Sequence changes in a minibinder against a Salinisphaera BON domain-containing protein

The starting design was a helical minibinder of 94 residues, modelled with its fourth helix lying along a helix of the target, a BON domain-containing protein from Salinisphaera, and its third helix against the neighbouring strands. All structures and effects described here were predicted by computation and judged at the interface, not measured.

Target sequence: MPTIQSIARPLTFAAALIAAATAITACSPDPQEQYEDATSKLEEAREARNEAQEALEAKKEELAELRSNLNESEAELQAARQKVDEASQKVDKTVTDEVLFRKIQRELLDEDQFEEAAISVGVTDRVVTLGGNVPDEETRKAALESARSQAGVKDVVDSMEVRDSESAPSEKSPEGKADGGDSNGGGSNAGGSGGGNGGGGSDGSSDDGKS

Starting binder sequence: SEYLSKLPPPSEEDIEKLVEIFLKIAEKYGLSASKEKVKAILEELLRENGGSYDAVERSRFLKSLVKKYGLGKEFIRPLNRVILEYYEILEEKR

Predicted starting complex, target first:
């Protein structure tokens, strides 16, 4: 008997008897059907695996591209830092105390925030000294930042006084030349807080300690 | 300060140039004054500033100067700027 397959042999004779019993018992499915179901599920699992693998490889490519872009950005930053260093060295070779004085003095005269200030600018060996009177601490800080921001400045020395609204003005002899007697100099407190070195005559002027 | 402390008296040409510069600066601030009044102010300013004025002394002088000529305090900054412009004129001649 070529048999109708060994599974099918019971099925030929035993299929008549087992067909009646099979209809009653609903016993096991055809082995051929079980194999086809198993192979179909295997095919689905292989397709799902292949799709997951492709998605993983796509994500790896995206990561590699982002890493390459990051490396390029880091290289661009480093090149920009090098250009800043080279430009800074050129400034150091060309800057003069007079150039710094002119730029800083002009900026302090042009900015509205310094309208109520009387700021002296001295520059020696690229060290800026700010003296005179400012109306408040915010203006003092702004003047220092303005001077520090100028390319080629090595340091900024603060000799400014913050004016006290109730401080008595003090005056110096040179003020009597053509001055109408209107003094903006601060009292001792402004001298103490804003510049304890109010007697400096090196600039040809002195801070008269008014605030 | 050191850079401004020893400015020589201006020539007539320099005064006329500074008057023009001042009028341009004043227009930028929305200010106006007669050319003759400006010339008188700048002559007095630069004659007196030929000495050793610091920023506090100069501020006091400028306040008295604008009051003398019937000008508002808003002219103080343009006048202070003129001193720097005169210094720059002199540096161009060196």
């Amino acid at each position: 008997m070529p048999t109708i397959q060994s599974i099918a042999r019971p099925l030929t004779f035993a299929a008549a008897l087992i067909a009646a019993a099979t209809a009653i018992t609903a016993c096991s499915p055809d082995p051929q059907e079980q194999y086809e179901d198993a192979t179909s599920k295997l095919e689905e699992a292989r397709e799902a695996r292949n799709e997951a693998q492709e998605a993983l490889e796509a994500k790896k490519e995206e990561l590699a591209e982002l890493r390459s872009n990051l490396n390029e950005s880091e290289a661009e930053l480093q090149a920009a830092r090098q250009k800043v260093d080279e430009a800074s060295q050129k400034v150091d070779k060309t800057v003069t105390d007079e150039v710094l004085f002119r730029k800083i003095q002009r900026e302090l005269l042009d900015e509205d925030q310094f309208e109520e200030a009387a700021i002296s600018v001295g520059v020696t060996d690229r060290v800026v000294t700010l003296g005179g009177n400012v109306p408040d601490e915010e203006t003092r800080k702004a003047a220092l930042e303005s001077a520090r921001s100028q390319a080629g400045v090595k340091d900024v020395v603060d000799s400014m006084e913050v004016r006290d609204s109730e401080s008595a003005p003090s005056e110096k002899s040179p003020e009597g030349k053509a001055d109408g007697g209107d003094s903006n100099g601060g009292g001792s407190n402004a001298g103490g807080s804003g510049g304890g070195n109010g007697g400096g005559g090196s600039d040809g002027s002195s801070d008269d300690g008014k605030s | 300060s050191e850079y401004l402390s020893k400015l020589p008296p201006p020539s007539e040409e320099d005064i006329e140039k500074l008057v023009e510069i001042f009028l341009k600066i004043a227009e930028k601030y929305g200010l106006s004054a007669s050319k003759e009044k400006v010339k008188a102010i700048l002559e007095e300013l630069l004659r007196e500033n030929g000495g050793s004025y610091d920023a506090v002394e100069r501020s006091r002088f400028l306040k008295s100067l604008v009051k003398k000529y019937g000008l508002g305090k808003e002219f103080i900054r343009p006048l202070n700027r003129v001193i720097l412009e005169y210094y720059e004129i002199l540096e161009e001649k060196r």

On binder helix 4, Asn80, Leu84 and Tyr87 rested on the target helix between Glu98 and Leu109. Binder Glu85 and Glu88 formed salt bridges with target Arg106, binder Arg81 paired with target Asp110, and binder Arg77 hydrogen bonded to the target backbone at the end of that helix. In the binder's N-terminal loop, Tyr3 and Leu4 covered target Phe101, while Ala55 of binder helix 3 made a backbone hydrogen bond to target Ser120.

The first mutant, Tyr3→Phe + Glu91→Val, was predicted to bind far more tightly than the starting design. The pose shifted, and Phe3 lay against target Asp97 and Glu98 as well as Phe101. On binder helix 4, Glu91 had sat close to target Glu98, whereas the neutral valine only grazed Glu98 and Arg102. Relief of repulsion between the two acids and a better seated ring were both plausible causes. This mutant became the working design.

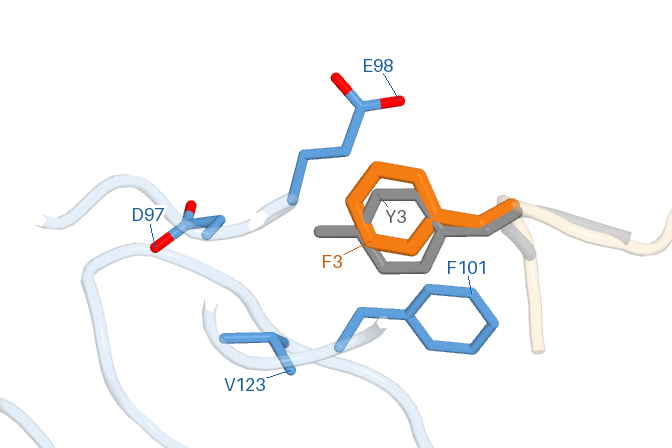
Tyr3→Phe, with the old side chain in gray, the new one in orange, and target Asp97, Glu98, Phe101 and Val123 in blue. In every panel, a dashed line is a polar contact in that particular model; the text follows the consensus of the predictions, so the two can differ.

Adding Glu2→Asn + Asn80→Phe was predicted to strengthen binding greatly. Binder loop position 2 had no lasting contact with either side chain. On helix 4, Asn80 had leaned on target Leu109, but in the shifted pose Phe80 lay across target Ala118, Ile119 and Ser120. Binder Ala55 moved from target Ala118 and Ile119 to Val121 and Thr129, and binder Lys28 gained a salt bridge to target Glu115. The ring probably helped by burying a largely nonpolar patch, although it was not tested alone. Both changes were carried into the working design.

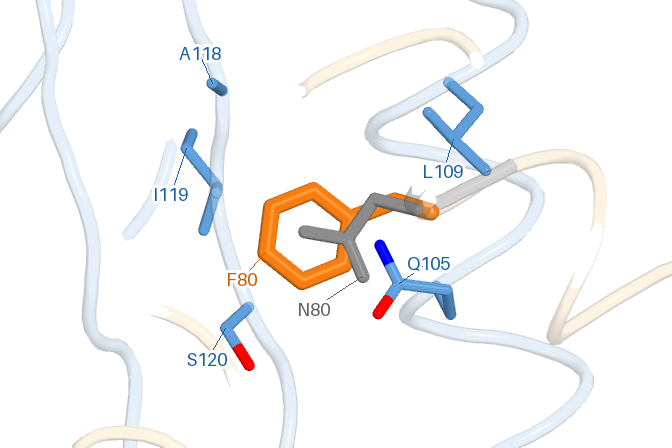
Asn80→Phe among target Gln105, Leu109, Ala118, Ile119 and Ser120.

With Ile25→Val + Lys93→Arg, computed binding stayed about level. These conservative changes, in binder helices 1 and 4, involved no persistent target contact before or after. The pose moved, but neither change was kept.

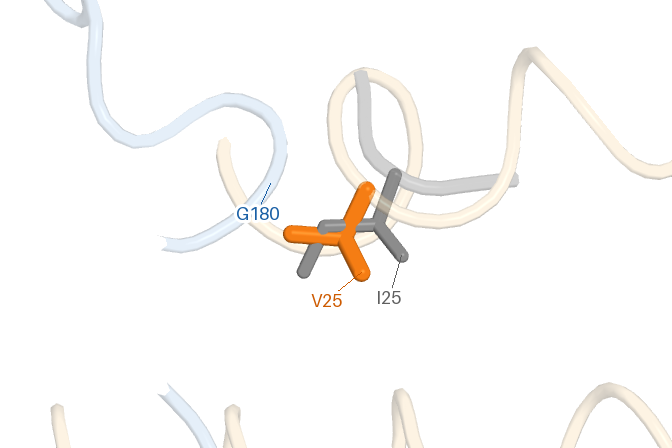
Ile25→Val, shown with target Gly180.

Tyr87→Gln + Glu88→Lys was predicted to weaken binding severely. On helix 4 of the working design, Tyr87 lay against target Glu98 and Arg102, and Glu88 formed salt bridges with target Arg102 and Arg106. The mutant could not be placed reliably, so its contacts were unknown. Losing a broad ring and turning a positive charge toward two arginines could each have been costly, and the pair was dropped.

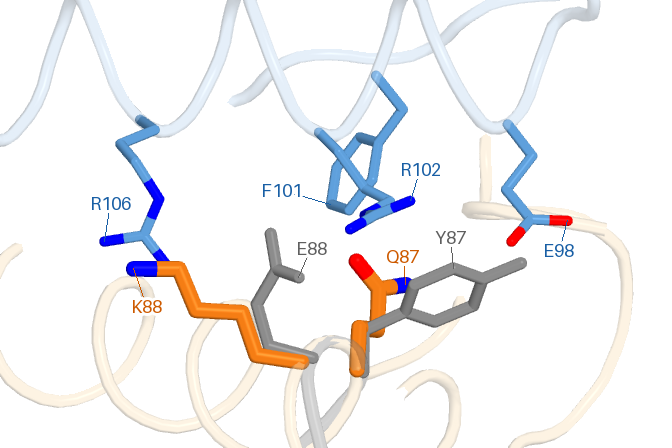
Tyr87→Gln and Glu88→Lys opposite target Glu98, Phe101, Arg102 and Arg106.

The mutant Tyr29→Arg + Tyr53→Met was predicted to bind about as tightly as the working design. Neither position, one in binder helix 1 and one in a loop, engaged the target in either form. The salt bridge from binder Lys28 to target Glu115 disappeared without evident cost, suggesting that it contributed little. Both tyrosines were retained.

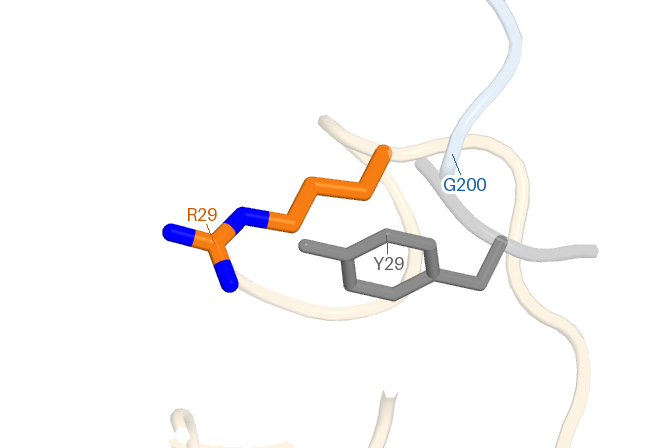
Tyr29→Arg, shown with target Gly200.

For Val56→Leu + Arg77→Ile, computed binding went down sharply. Val56, on binder helix 3, had only brushed target Ser159. Binder Arg77, however, had hydrogen bonded to the backbone of target Leu108, Leu109, Phe114 and Ala117, where the helix runs into a loop. Arginine suits such a site because it can donate to several carbonyl oxygens at once, and an isoleucine side chain donates to none. That loss seemed the likelier cause, though the mutant had no dependable pose to inspect. It was set aside.

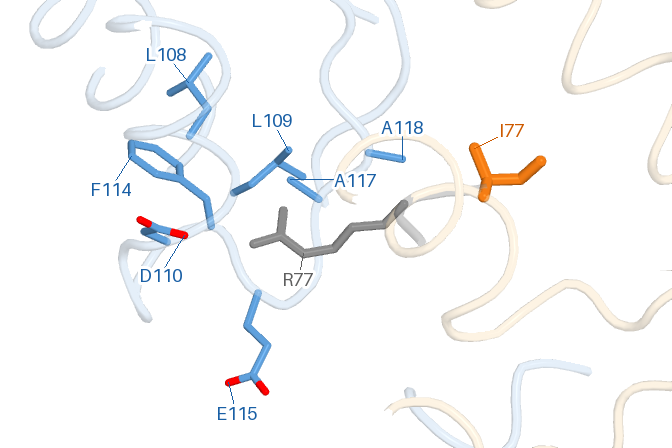
Arg77→Ile beside target Leu108, Leu109, Phe114, Ala117 and their neighbours.

Phe3→Leu + Arg77→Leu was predicted to bind far more weakly, and its position on the target was uncertain. It gave up both the binder's aromatic ring at target Phe101 and the arginine's hydrogen bonds to the target backbone. The result fitted a need for polar donors at position 77, but the loop change may have shared the blame. The working design stayed as it was.

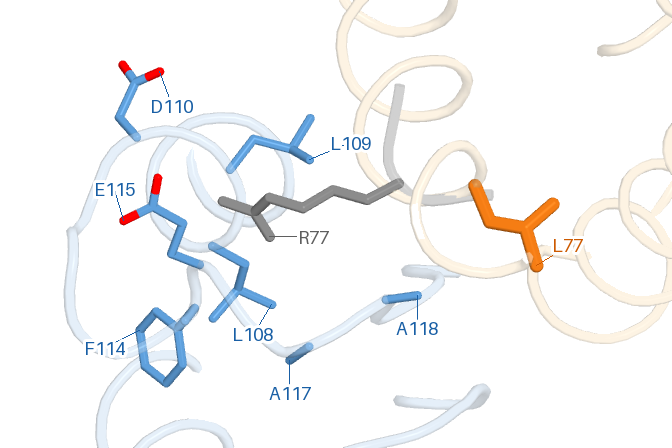
Arg77→Leu with target Leu108 to Asp110, Phe114, Glu115, Ala117 and Ala118.

Arg60→Met + Ile76→Gln was predicted to weaken binding. Position 60 on binder helix 3 had no regular partner either way. On helix 4, Ile76 had touched target Ala118, and glutamine did not keep that contact. The pose shifted, and binder Ala55 lost its backbone hydrogen bond to target Ser120. The nonpolar isoleucine may have helped hold the binder in register, and neither change was adopted.

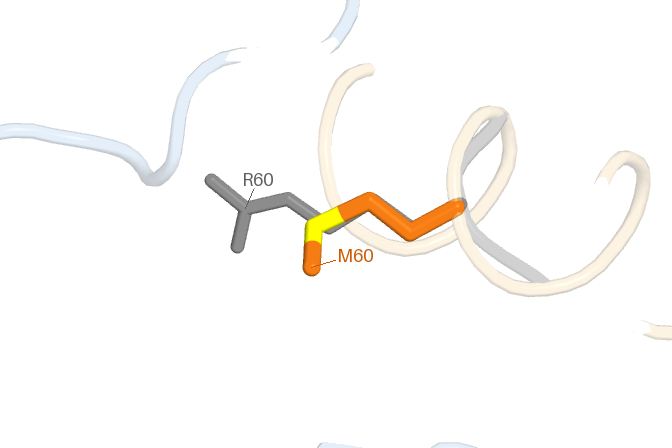
Arg60→Met, with no target residue near enough to be drawn.

Ala55→Pro + Lys73→Glu left computed binding essentially unchanged. On binder helix 3, proline preserved alanine's backbone hydrogen bond to target Ser120 and its contacts with Val121 and Thr129, and it also reached Gly122. The charge reversal at position 73 on helix 4 had no consistent target partner to disturb. The pair was tolerated but not carried forward.

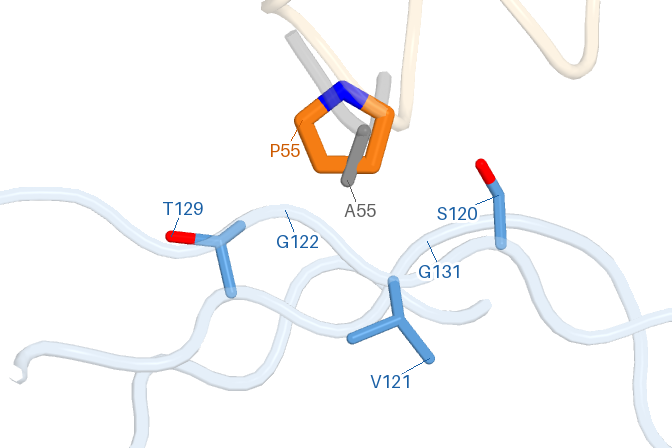
Ala55→Pro against target Ser120, Val121, Gly122, Thr129 and Gly131.

Phe3→Tyr + Ala55→Pro was predicted to bind about as well as the working design, which was kept. Proline behaved as before. Binder Tyr3 held the contacts with target Asp97, Glu98 and Phe101 and added a hydrogen bond to the backbone of Val123, with no clear benefit. Either aromatic ring therefore seemed acceptable, hinting that the first mutant's gain owed more to Glu91→Val.

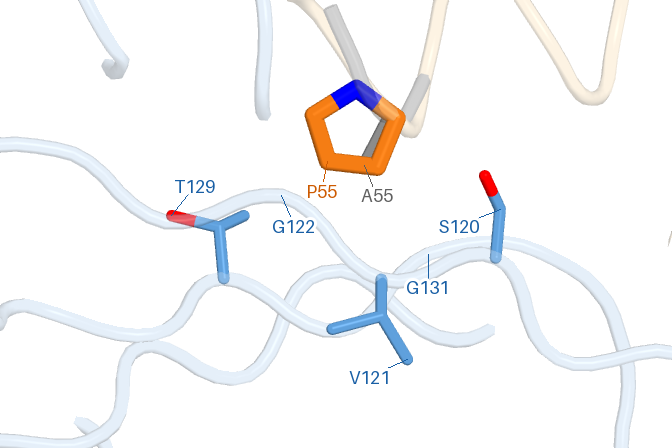
Ala55→Pro near target Ser120 to Gly122, Thr129 and Gly131.

With Phe3→Val + Glu85→Ile, computed binding went far down, and no trustworthy pose emerged. Valine offered much less surface than the binder ring that had covered target Phe101, and isoleucine on helix 4 could not replace the salt bridge from Glu85 to target Arg106. Either loss might have accounted for the result, and the mutant was discarded.

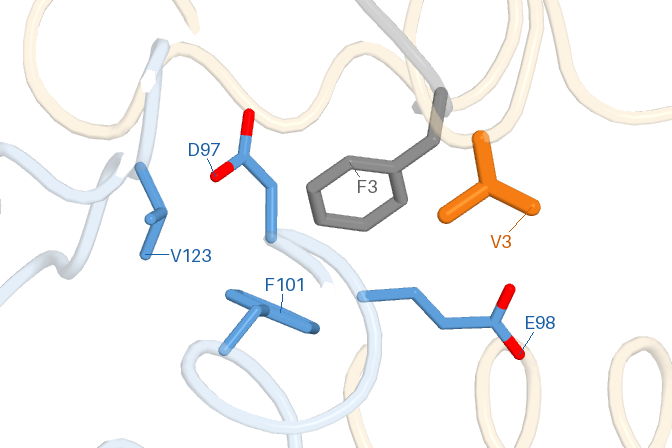
Phe3→Val next to target Asp97, Glu98, Phe101 and Val123.

The mutant Arg58→Pro + Val91→Ser was predicted to bind more weakly. From binder helix 3, Arg58 had hydrogen bonded to target Ser120 and the backbone of Val121. Proline merely rested against Ser120, and binder Ala55 lost its own hydrogen bond to that residue. Binder Ser91 exchanged valine's packing against target Arg102 for a hydrogen bond. A loosened hold on the target strand seemed the simplest explanation, and the changes were not kept.

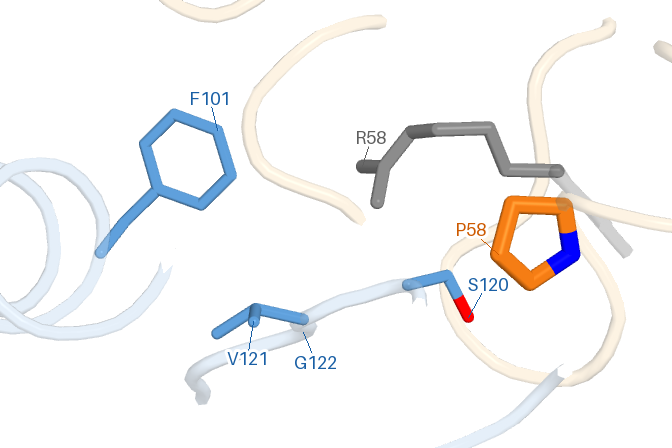
Arg58→Pro facing target Phe101, Ser120, Val121 and Gly122.

Arg58→Ile + Arg81→Ala brought computed binding down. Binder Ile58 scarcely reached target Ser120 and made none of arginine's hydrogen bonds to the strand. On helix 4, Ala81 still touched target Leu109 but lost the hydrogen bond to its backbone and the salt bridge to Asp110. Removing a positive charge from beside target Arg106 apparently did not make up for these losses. Both arginines remained in the working design.

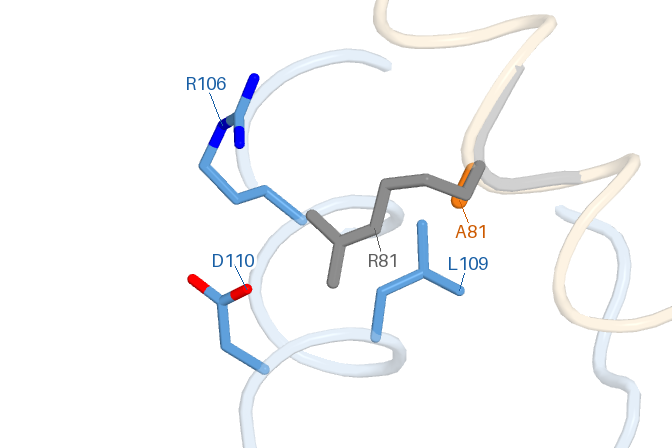
Arg81→Ala beside target Arg106, Leu109 and Asp110.

Phe3→Thr + Ala55→Leu was predicted to weaken binding greatly. Binder Thr3 made only glancing contact with target Glu98 and none with Phe101, while Leu55 lost alanine's hold on target Ser120, Val121 and Thr129. Binder Ile76 also came away from target Ala118. Leucine may have been too bulky for a site that accepted alanine and proline, though its effect could not be separated from the loss of the ring. The mutant was rejected.

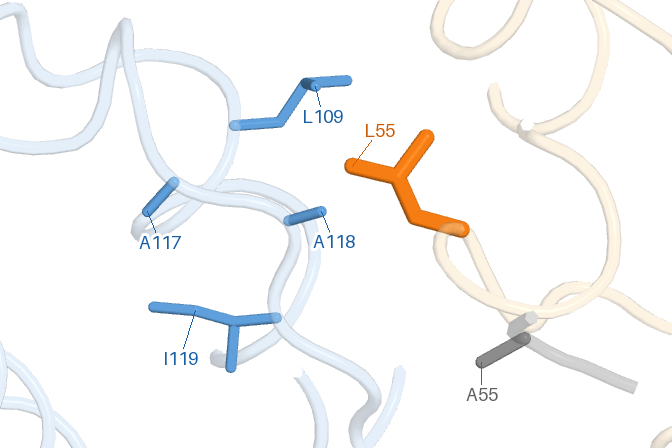
Ala55→Leu, shown with target Leu109, Ala117, Ala118 and Ile119.

Ser59→Asn + Arg81→Tyr was predicted to bind more weakly than the working design. On binder helix 3, Asn59 settled against target Gly132, which serine had only skimmed. Binder Tyr81 kept the interactions with target Leu109 but replaced the salt bridge to Asp110 with a hydrogen bond. Other contacts slipped, including that of binder Leu4 with target Phe101. Together with the alanine mutant, this suggested that a positive charge at position 81 was useful, and the pair was left out.

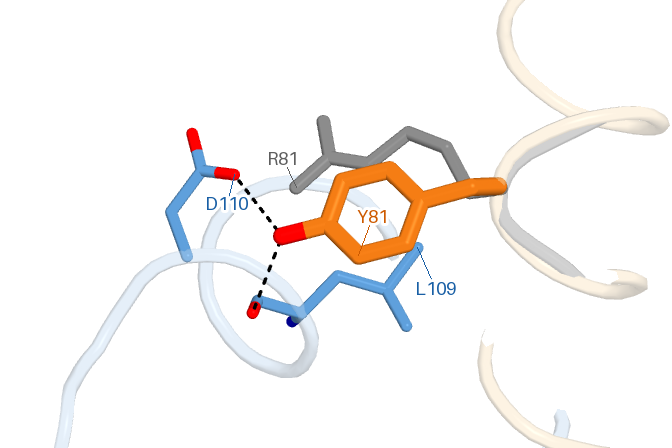
Arg81→Tyr against target Leu109 and Asp110.

For Arg60→Met + Lys73→Gln, predicted binding hardly changed. Neither binder position held the target before or after, although the pose shifted and binder Tyr87 moved from target Glu98 and Arg102 to Phe101. Since Met60 was tolerated here, Ile76→Gln became the likelier reason that their earlier pairing had fared poorly. The working design was not altered.

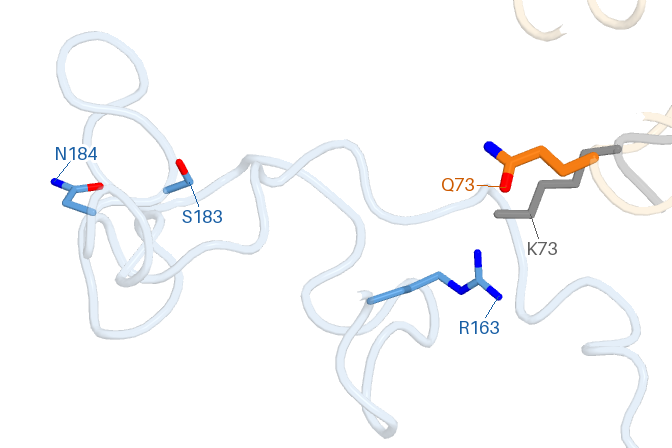
Lys73→Gln, shown with target Arg163, Ser183 and Asn184.

Lys63→Ser + Lys73→Gln was predicted neither to strengthen nor to weaken binding appreciably. On binder helix 3, Lys63 had made a hydrogen bond to target Asn133 and a salt bridge to Glu161, and serine made neither. Position 73 again stayed free of the target. The contacts alone did not explain the absence of a penalty, though exposed polar pairs often add little because water competes for them. These changes were not taken up.

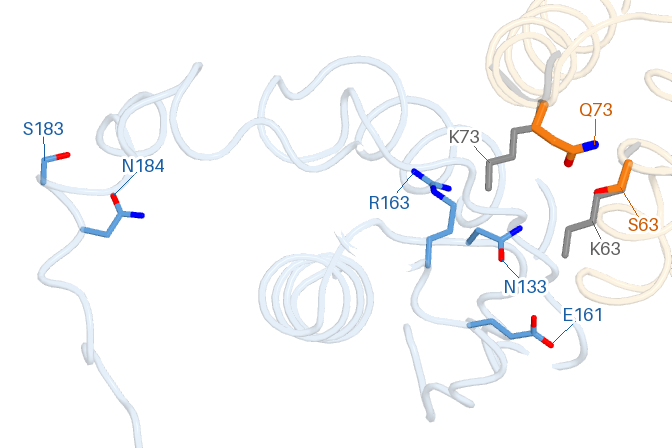
Lys63→Ser and Lys73→Gln with target Asn133, Glu161, Arg163, Ser183 and Asn184.

Leu4→Gln + Glu85→Pro sent computed binding steeply down, leaving no reliable placement on the target. The changes put a polar side chain where binder Leu4 had met target Phe101 and removed the acid that paired with target Arg106. Proline in the middle of helix 4 may also have distorted the binder's main contact surface. Neither change was kept.

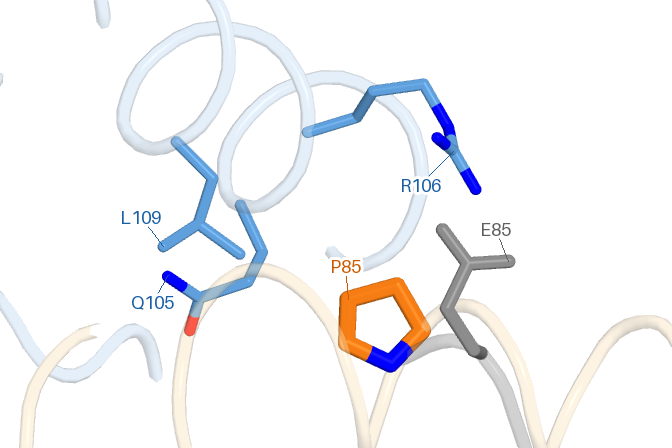
Glu85→Pro opposite target Gln105, Arg106 and Leu109.

The best design overall was the second mutant, carrying Glu2→Asn + Tyr3→Phe + Asn80→Phe + Glu91→Val. It was predicted to bind far more tightly than the starting design, and its interface was modelled with confidence.

Final binder sequence: SNFLSKLPPPSEEDIEKLVEIFLKIAEKYGLSASKEKVKAILEELLRENGGSYDAVERSRFLKSLVKKYGLGKEFIRPLFRVILEYYEILVEKR

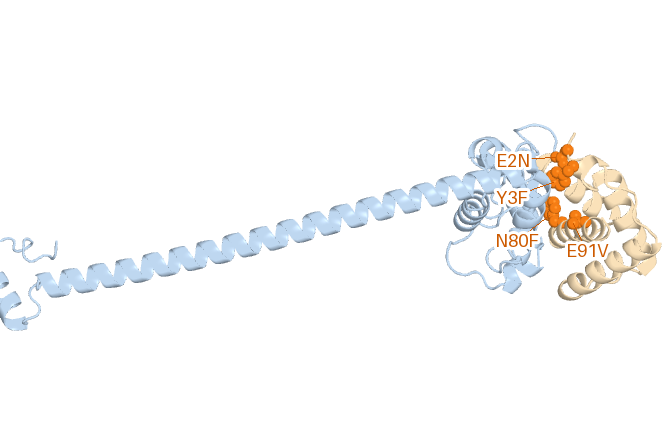
The whole final complex, with the target in pale blue, the binder in pale orange and the side chains that differ from the start as orange spheres.

Because changes came in pairs, the preferences at single positions remained inferences. Along the target helix, the predictions favored complementary charges: binder Glu85 and Glu88 facing target Arg106 and Arg102, binder Arg81 facing target Asp110, and a neutral residue such as Val91 in place of an acid near target Glu98. Binder Leu84 and Tyr87 supplied the packing between them. The predictions also favored an aromatic residue at binder position 3, with Leu4 beside it, over target Phe101, and nonpolar Phe80 and Ile76 around target Ala118. Binder Arg77 and Arg58 served best as hydrogen bond donors to the target backbone, with a compact alanine or proline at position 55 against the strand. The changes to avoid were those that removed these rings or donors, set a positive charge against the target's arginines, crowded position 55, or put proline at position 58 or 85. The outlying salt bridges of binder Lys28 and Lys63 appeared dispensable.